Side-chain requirements of a minibinder against the putative HNH nuclease YajD

The site considered here, on the putative HNH nuclease YajD from Enterococcus, posed a problem of mixed chemistry. Tyrosine, methionine and valine side chains offered nonpolar surface, but they lay among histidines, asparagines and charged residues. A binder had to cover the former without stripping the latter of water and leaving them unpaired.

The target sequence was: MSKPKRKCAVASCNVLIDYSEMYCMKHKQIKQEQAYVRNKHYNNTVRYSEKNKQYADFYNSREWKNKRKQILIRDNYICQPCLEEKGLIHEANMVHHKDELKDNWEKRLDEENLESVNTICHNKIDKKNRQNKKTK

The starting design, a helical minibinder of 94 residues, was: MSEEEKKYLVGYAAFIIEFGEKSESFKEFKENGEDRELYERLKSLAEELLESDPEEFLRSEKGEEFKDLIEEFEERYPLKMYELDYIFQVAAEL

Modelled complex:
């Protein structure tokens, strides 16, 4: 038995192709190029949206860079959750906002809202904070 | 390409290397067979970017593929705020 064939999905195209394919070679290439252009426009819009630009600008600001250094020094460059919860000394490589920027912009530089974390421990903290917000 | 875009893409690559296997955003993506192949290609390109001159790599065919895969990945699996914060903090230190 021969393998089933189908018509290329482009309405004006009559090329027969393997049934597992959607487009002939020509139209597959055209669809790939169209998808590339469409996706590039979409991602430029999402990535540089006003909201994401605000966060990027904040993390590039002099005020943040100074505060980040102050918090790392305060915490002796040690991940605070790892130390407090597990008694482990891990190097901190990030400063975490306990109340996320999207939820409480006004506390973005408040020292009580900031702690030094290791990136793996930071992921666990974010889940914990979300659970605490839901219970309250 | 702007300097800001270059820094973001390098930060994204660092995020993939640092968090990829453990990221909640990537968990469902990695468990889908077709999306797993997309993720593995994205990770491979991220590793190559971090071993290369960023300006040169990002102008190459591989660099364009990397940007396309990020765009496709973000459409399906938007990064969480914590993950975006990491990327922006890494980018700001470049």
């Amino acid at each position: 038995m021969s393998k089933p064939k189908r018509k290329c999905a482009v309405a004006s195209c009559n090329v027969l192709i393997d049934y597992s394919e959607m487009y002939c070679m020509k139209h597959k290439q055209i669809k790939q190029e169209q998808a590339y252009v469409r996706n590039k426009h979409y991602n430029n819009t999402v990535r540089y949206s006003e909201k994401n630009k605000q966060y990027a600008d904040f993390y590039n600001s002099r005020e943040w860079k100074n505060k980040r250094k102050q918090i790392l020094i305060r915490d002796n460059y040690i991940c605070q959750p790892c130390l407090e919860e597990k008694g482990l000394i891990h190097e901190a490589n990030m400063v975490h906002h306990k109340d996320e920027l999207k939820d409480n912009w006004e506390k973005r530089l408040d020292e009580e809202n900031l702690e030094s974390v290791n990136t793996i421990c930071h992921n666990k903290i974010d889940k914990k904070n979300r659970q605490n917000k839901k219970t309250k | 390409m702007s300097e800001e875009e270059k820094k973001y893409l390098v930060g994204y690559a660092a995020f993939i290397i640092e968090f990829g296997e453990k990221s909640e955003s990537f968990k469902e993506f990695k468990e889908n067979g077709e999306d797993r192949e997309l993720y593995e290609r994205l990770k491979s390109l991220a590793e190559e970017l971090l071993e290369s001159d960023p300006e040169e790599f990002l102008r190459s065919e591989k660099g364009e593929e990397f940007k396309d895969l990020i765009e496709e990945f973000e459409e399906r699996y938007p990064l969480k705020m914590y993950e975006l914060d990491y990327i922006f903090q890494v980018a700001a230190e470049l």

All structures and outcomes described here were computed, and none was measured. Each variant was made from the running best and compared with it. Substitutions always refer to the binder.

1. The first variant, M81E+Q89E, altered the binder's sixth helix. M81 had rested against target Y55, L101 and K102, while Q89 had touched target Y59 and M94 and hydrogen-bonded to the backbone of V95. Should the pair be adopted, the prediction was that the target would be held far more weakly. No reliable binding arrangement emerged. Burying two carboxylates was probably costly, although their effects could not be separated here.

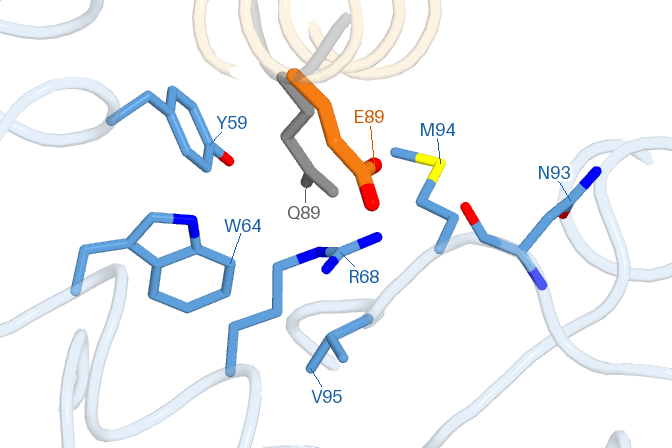
Q89E overlaid on the earlier pose near target Y59, M94 and V95, with the old side chain gray, the new one orange and target residues blue. In every panel, a dashed line is a polar contact in that particular model; a bond that most other predictions lack is treated as absent in the text.

2. Q89E alone replaced the amide that had bonded to the backbone of target V95. When it came to this substitution, predicted binding got worse, and the starting design was kept. The binder could not be placed with confidence. Glutamate resembles glutamine in shape but cannot donate a hydrogen bond to a backbone carbonyl, which may explain the loss.

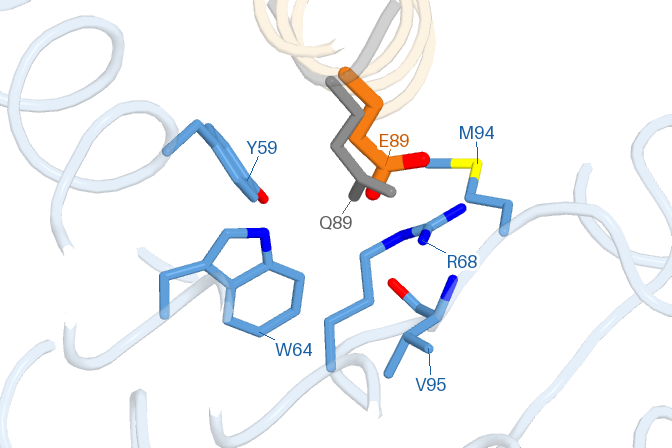
Q89E overlaid on the earlier pose, with target Y59, W64, M94 and V95.

3. E24Y+Y86F changed a second-helix residue with no steady target contact and a sixth-helix ring lying against target M94 and T119. After these substitutions, the computed affinity was higher, and the variant became the running best. F86 kept the same partners and Y24 found no lasting one, but the binder shifted, bringing M81 against target E100 and A92 against target Y59. The contacts did not reveal which substitution was responsible.

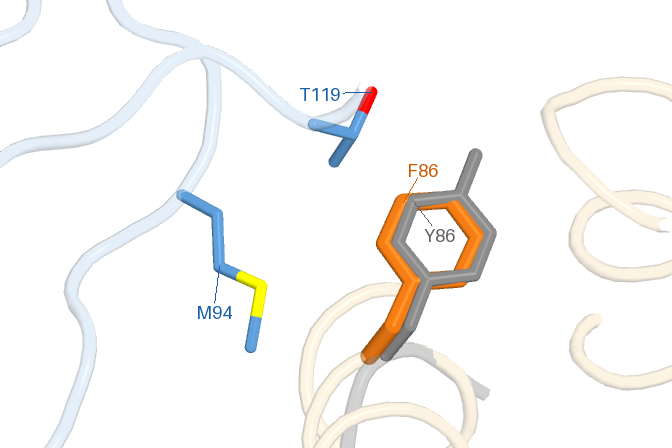
Y86F beside target M94 and T119.

4. In M81E+F88L, the outgoing methionine had touched target Y55, E100 and K102, and the phenylalanine, also in the sixth helix, had covered target N52, Y55, A56 and Y59. Were both adopted, the target was expected to be held much more weakly. E81 formed a salt bridge with target K102 but lay near the like charge of E100, while L88 no longer reached target N52. Repulsion and reduced packing may both have contributed.

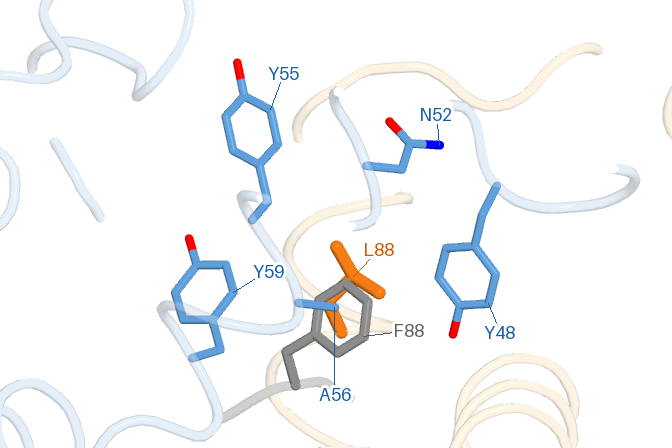
F88L with target N52, Y55, A56 and Y59.

5. Y82F removed the hydroxyl from a sixth-helix ring that had leaned on target H122 and N123. In this case, modelled binding improved, and the substitution was carried forward. F82 settled among target M94, H96, V117, T119 and H122. Without a hydroxyl needing water or a polar partner, the ring could apparently enter this partly nonpolar pocket.

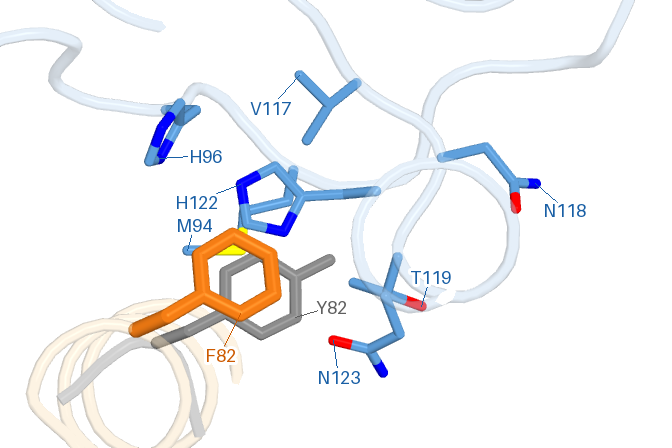
Y82F with target M94, H96, V117, T119, H122 and N123.

6. S25D placed a negative charge in the second helix, where the serine had made no persistent contact with the target. After S25D, the predicted affinity was about the same, and the running best was unchanged. The aspartate likewise found no steady partner, which probably explained its lack of effect.

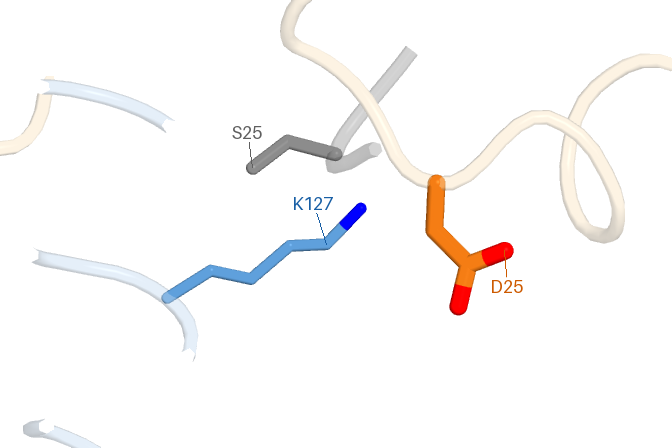
S25D near target K127, with the old binder overlaid on the new pose.

7. F82E+L84V replaced the ring in the pocket around target M94 and H122 and shortened a sixth-helix leucine that had touched target N52 and Y55. Should the pair be adopted, a far weaker hold on the target was predicted. No dependable pose was found. A carboxylate presumably suited the pocket poorly, although valine's shorter reach and lower helix propensity could also have mattered.

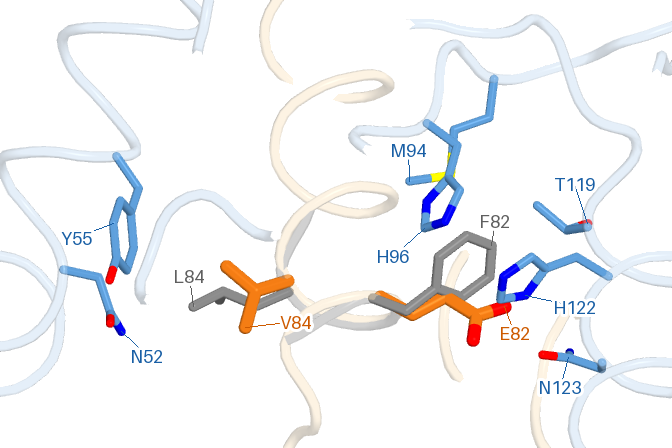
F82E+L84V overlaid on the earlier pose, with target N52, Y55, M94, H96 and H122.

8. F82D+D85E changed the same pocket ring together with the aspartate one turn along, which had lain against target Y59 and hydrogen-bonded to it. As for this pair, computed binding got much worse. The binder moved, D82 touched only target H122, and E85 turned to target M94 while hydrogen-bonding to H96 and H97. These new bonds apparently did not repay the loss of aromatic packing and of the link to target Y59.

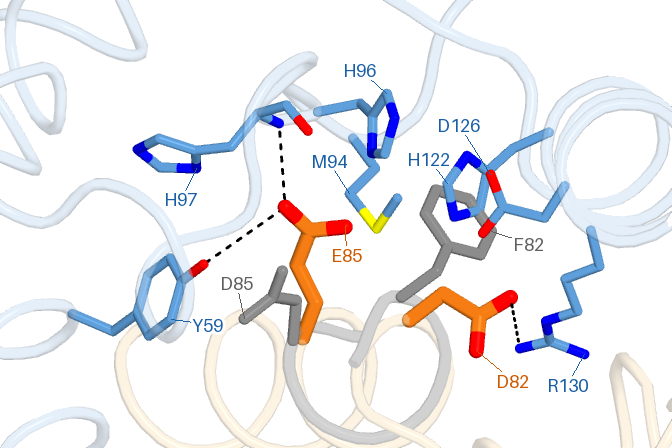
F82D+D85E with target Y59, M94, H96, H97 and H122.

9. Q89V replaced the glutamine that now touched target Y59, W64 and M94 and bonded to the V95 backbone. After Q89V, the expected affinity was far lower. The binder's placement became uncertain. Valine, like glutamate, lacks a side-chain hydrogen-bond donor, and it is also shorter, suggesting that this position needed both the reach and the amide of glutamine.

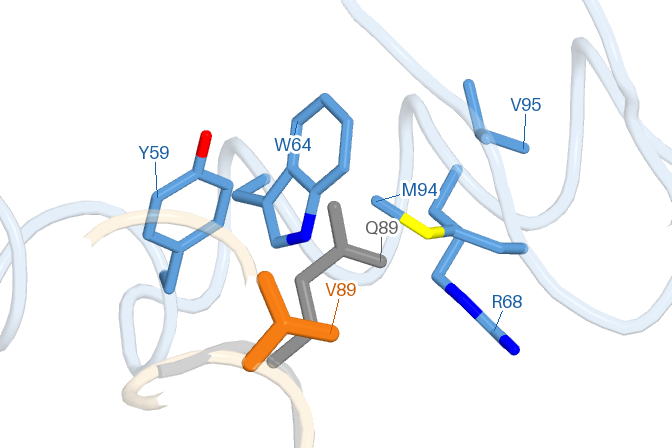
Q89V with target Y59, W64, M94 and V95.

10. Y24E+F82Y restored two starting residues. In the running best, Y24 had come to lie against target K127, and F82 occupied its pocket. Were these reversions adopted, the modelled target would be held far more weakly. The pose shifted, leaving E24 only grazing target K127 and Y82 against target D126 instead of the pocket. This again suggested that the hydroxyl kept the ring out, although Y24E may have shared the cost.

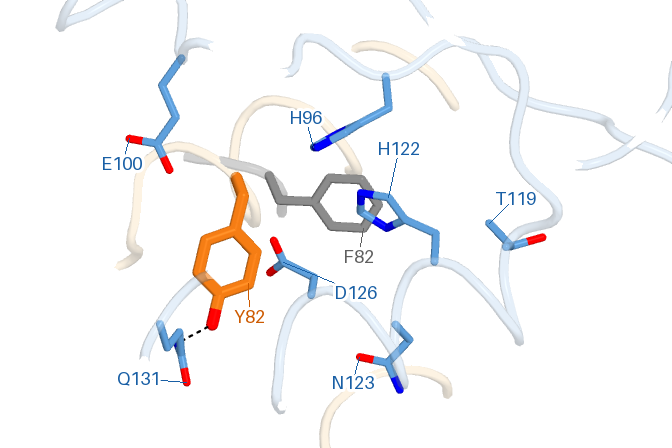
F82Y with target H96, T119, H122 and D126.

11. D85F put an aromatic ring in place of the aspartate bonded to target Y59. When it came to D85F, predicted binding deteriorated sharply. No well-defined complex resulted. Phenylalanine could not preserve the hydrogen bond and may have been too bulky for a position that seemed to suit a short polar group.

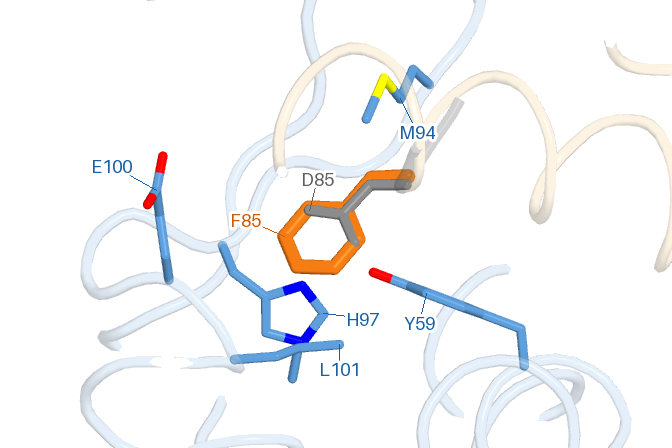
D85F overlaid on the earlier pose, with target Y59, M94, H97 and L101.

12. F82L exchanged the ring contacting target M94, H96, V117, T119 and H122 for an aliphatic side chain. After this exchange, the computed affinity was much lower. L82 reached only target H122, and binder E18 lost a hydrogen bond to target N93. Hydrophobicity alone thus appeared insufficient, and the pocket probably required the length and flat face of a phenyl ring.

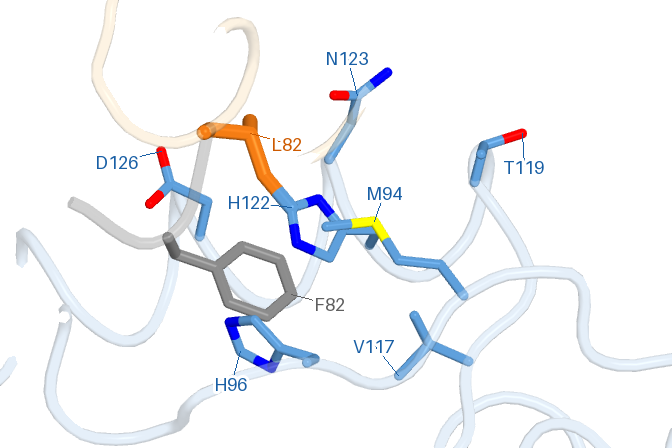
F82L with target M94, H96, V117, T119 and H122.

13. E18Q+F88I neutralized a first-helix glutamate bonded to target N93 and T119 and replaced the ring covering target N52, Y55, A56 and Y59. Should both be adopted, the target was predicted to be held much more loosely. No trustworthy contacts could be assigned. Weaker hydrogen bonding or the poorer fit of a branched side chain against the target's tyrosines could each have been responsible.

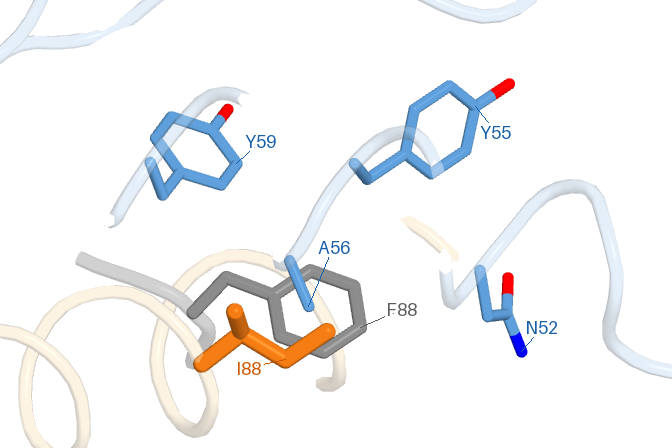
F88I with target N52, Y55, A56 and Y59.

14. F19K+M81L altered a loop phenylalanine resting on target T119 and the methionine lying among target Y55, E100, L101 and K102. For this combination, modelled binding got far worse. The binder had no clear docking position. Lysine brought positive charge toward a lysine-rich target, and leucine lacked methionine's flexible reach, but neither explanation was tested alone.

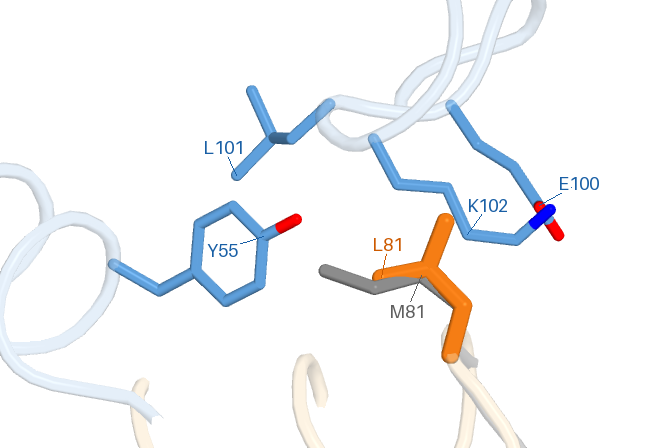
M81L overlaid on the earlier pose, with target Y55, E100, L101 and K102.

15. K22S+S25D shortened a loop lysine that had touched target I120 and again replaced the serine that had no steady partner. After these substitutions, the predicted affinity was higher, and both entered the running best. In a shifted pose, S22 hydrogen-bonded to target N123 and, through its backbone, to target K127. Binder D68 gained a salt bridge with target R38, although some contacts elsewhere lapsed. Because D25 remained unpaired and had been neutral alone, K22S was the likelier cause, though the two may have cooperated.

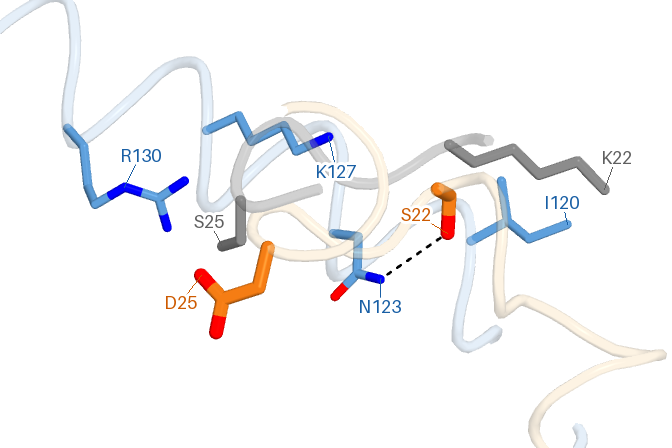
K22S+S25D with target I120, N123, K127 and R130.

16. K80Q+A92N removed a loop charge close to the like charge of target R130 and enlarged a sixth-helix alanine. A92 had fitted against target Y59 and N60, with its backbone bonded to target K65. Were the pair adopted, a far weaker hold on the target was expected. No convincing pose remained. Since relieving repulsion would ordinarily help, crowding by asparagine was a plausible but unproven cause.

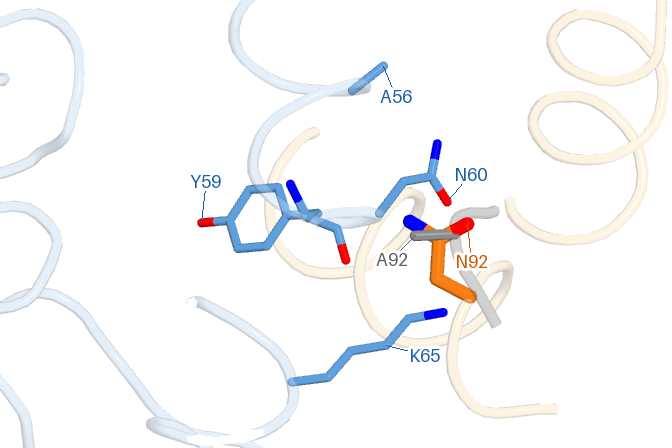
A92N with target A56, Y59, N60 and K65.

17. Y24E+F88V replaced a tyrosine that now only brushed target K127 and the ring spanning target N52, Y55, A56 and Y59. When it came to this variant, computed binding got much worse. E24 formed a salt bridge with target K127, but V88 retained only target A56 and Y59, and binder Q89 lost touch with target W64. Lost ring packing probably outweighed the new ion pair.

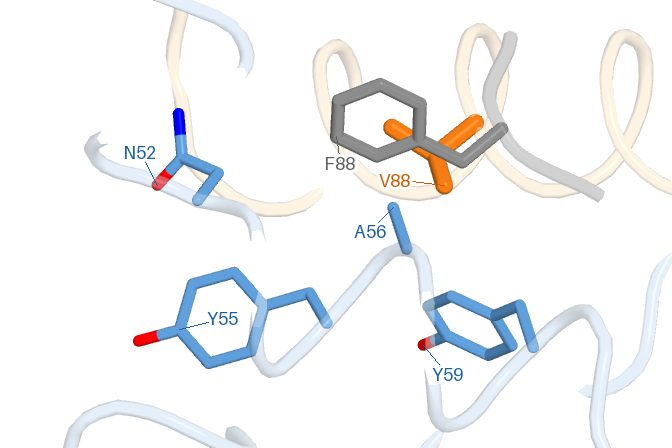
F88V with target N52, Y55, A56 and Y59.

18. F86Y returned a hydroxyl to the ring lying against target M94 and T119. After F86Y, the modelled affinity was essentially the same, and the running best kept phenylalanine. Tyrosine made the same contacts, so this position, unlike binder position 82, appeared to accommodate either ring.

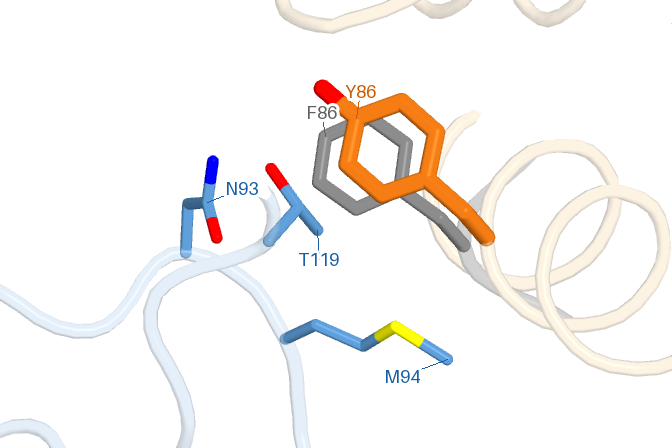
F86Y with target N93, M94 and T119.

19. S2E+Y24D changed a serine near the amino terminus, without steady target contact, and the tyrosine at the edge of target K127. Should both be adopted, the target was predicted to be held about equally tightly, and the running best was retained. E2 stayed unengaged, whereas D24 formed a salt bridge with target K127. Such a peripheral ion pair may have gained little over contact with water.

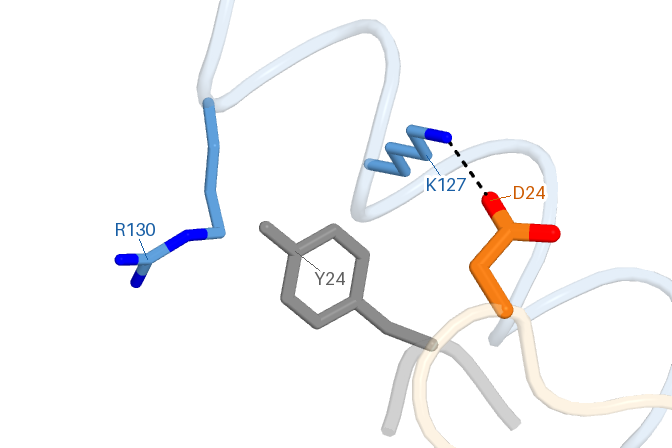
Y24D with target K127 and R130.

The best design overall was variant 15, which carried K22S+E24Y+S25D+Y82F+Y86F relative to the start. It was predicted to bind far better than the starting design, and its interface was modelled with confidence.

Its sequence was: MSEEEKKYLVGYAAFIIEFGESSYDFKEFKENGEDRELYERLKSLAEELLESDPEEFLRSEKGEEFKDLIEEFEERYPLKMFELDFIFQVAAEL

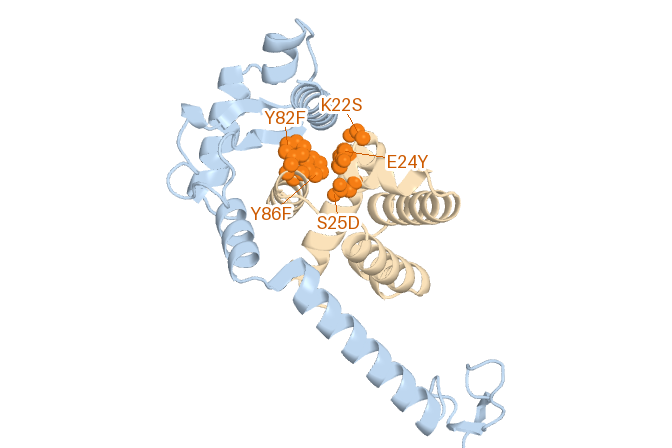
The whole final complex, with the target pale blue, the binder pale orange and side chains that differ from the start shown as orange spheres.

Taken together, the predictions favored an interface carried by the binder's sixth helix. The clearest preferences were for phenylalanine at 82, filling the pocket of target M94, H96, V117, T119 and H122, for a short aspartate at 85, bonded to target Y59, and for glutamine at 89, reaching the backbone of target V95. They also supported a flexible methionine at 81, an aromatic ring at 88 against target Y55 and Y59, and a small alanine at 92, although these were changed only in combinations. Either phenylalanine or tyrosine served at 86.

Around this core, the predictions favored serine at binder position 22, in the company of D25, for hydrogen bonds to target N123 and K127, and the best design paired its acidic E64 and D68 with target R38. They disfavored new negative charges at binder positions 81, 82 and 89, a hydroxyl at 82, aliphatic replacements for the rings at 82 and 88, and added bulk at 85 or 92. No variant that gained a salt bridge while giving up core packing was predicted to bind better.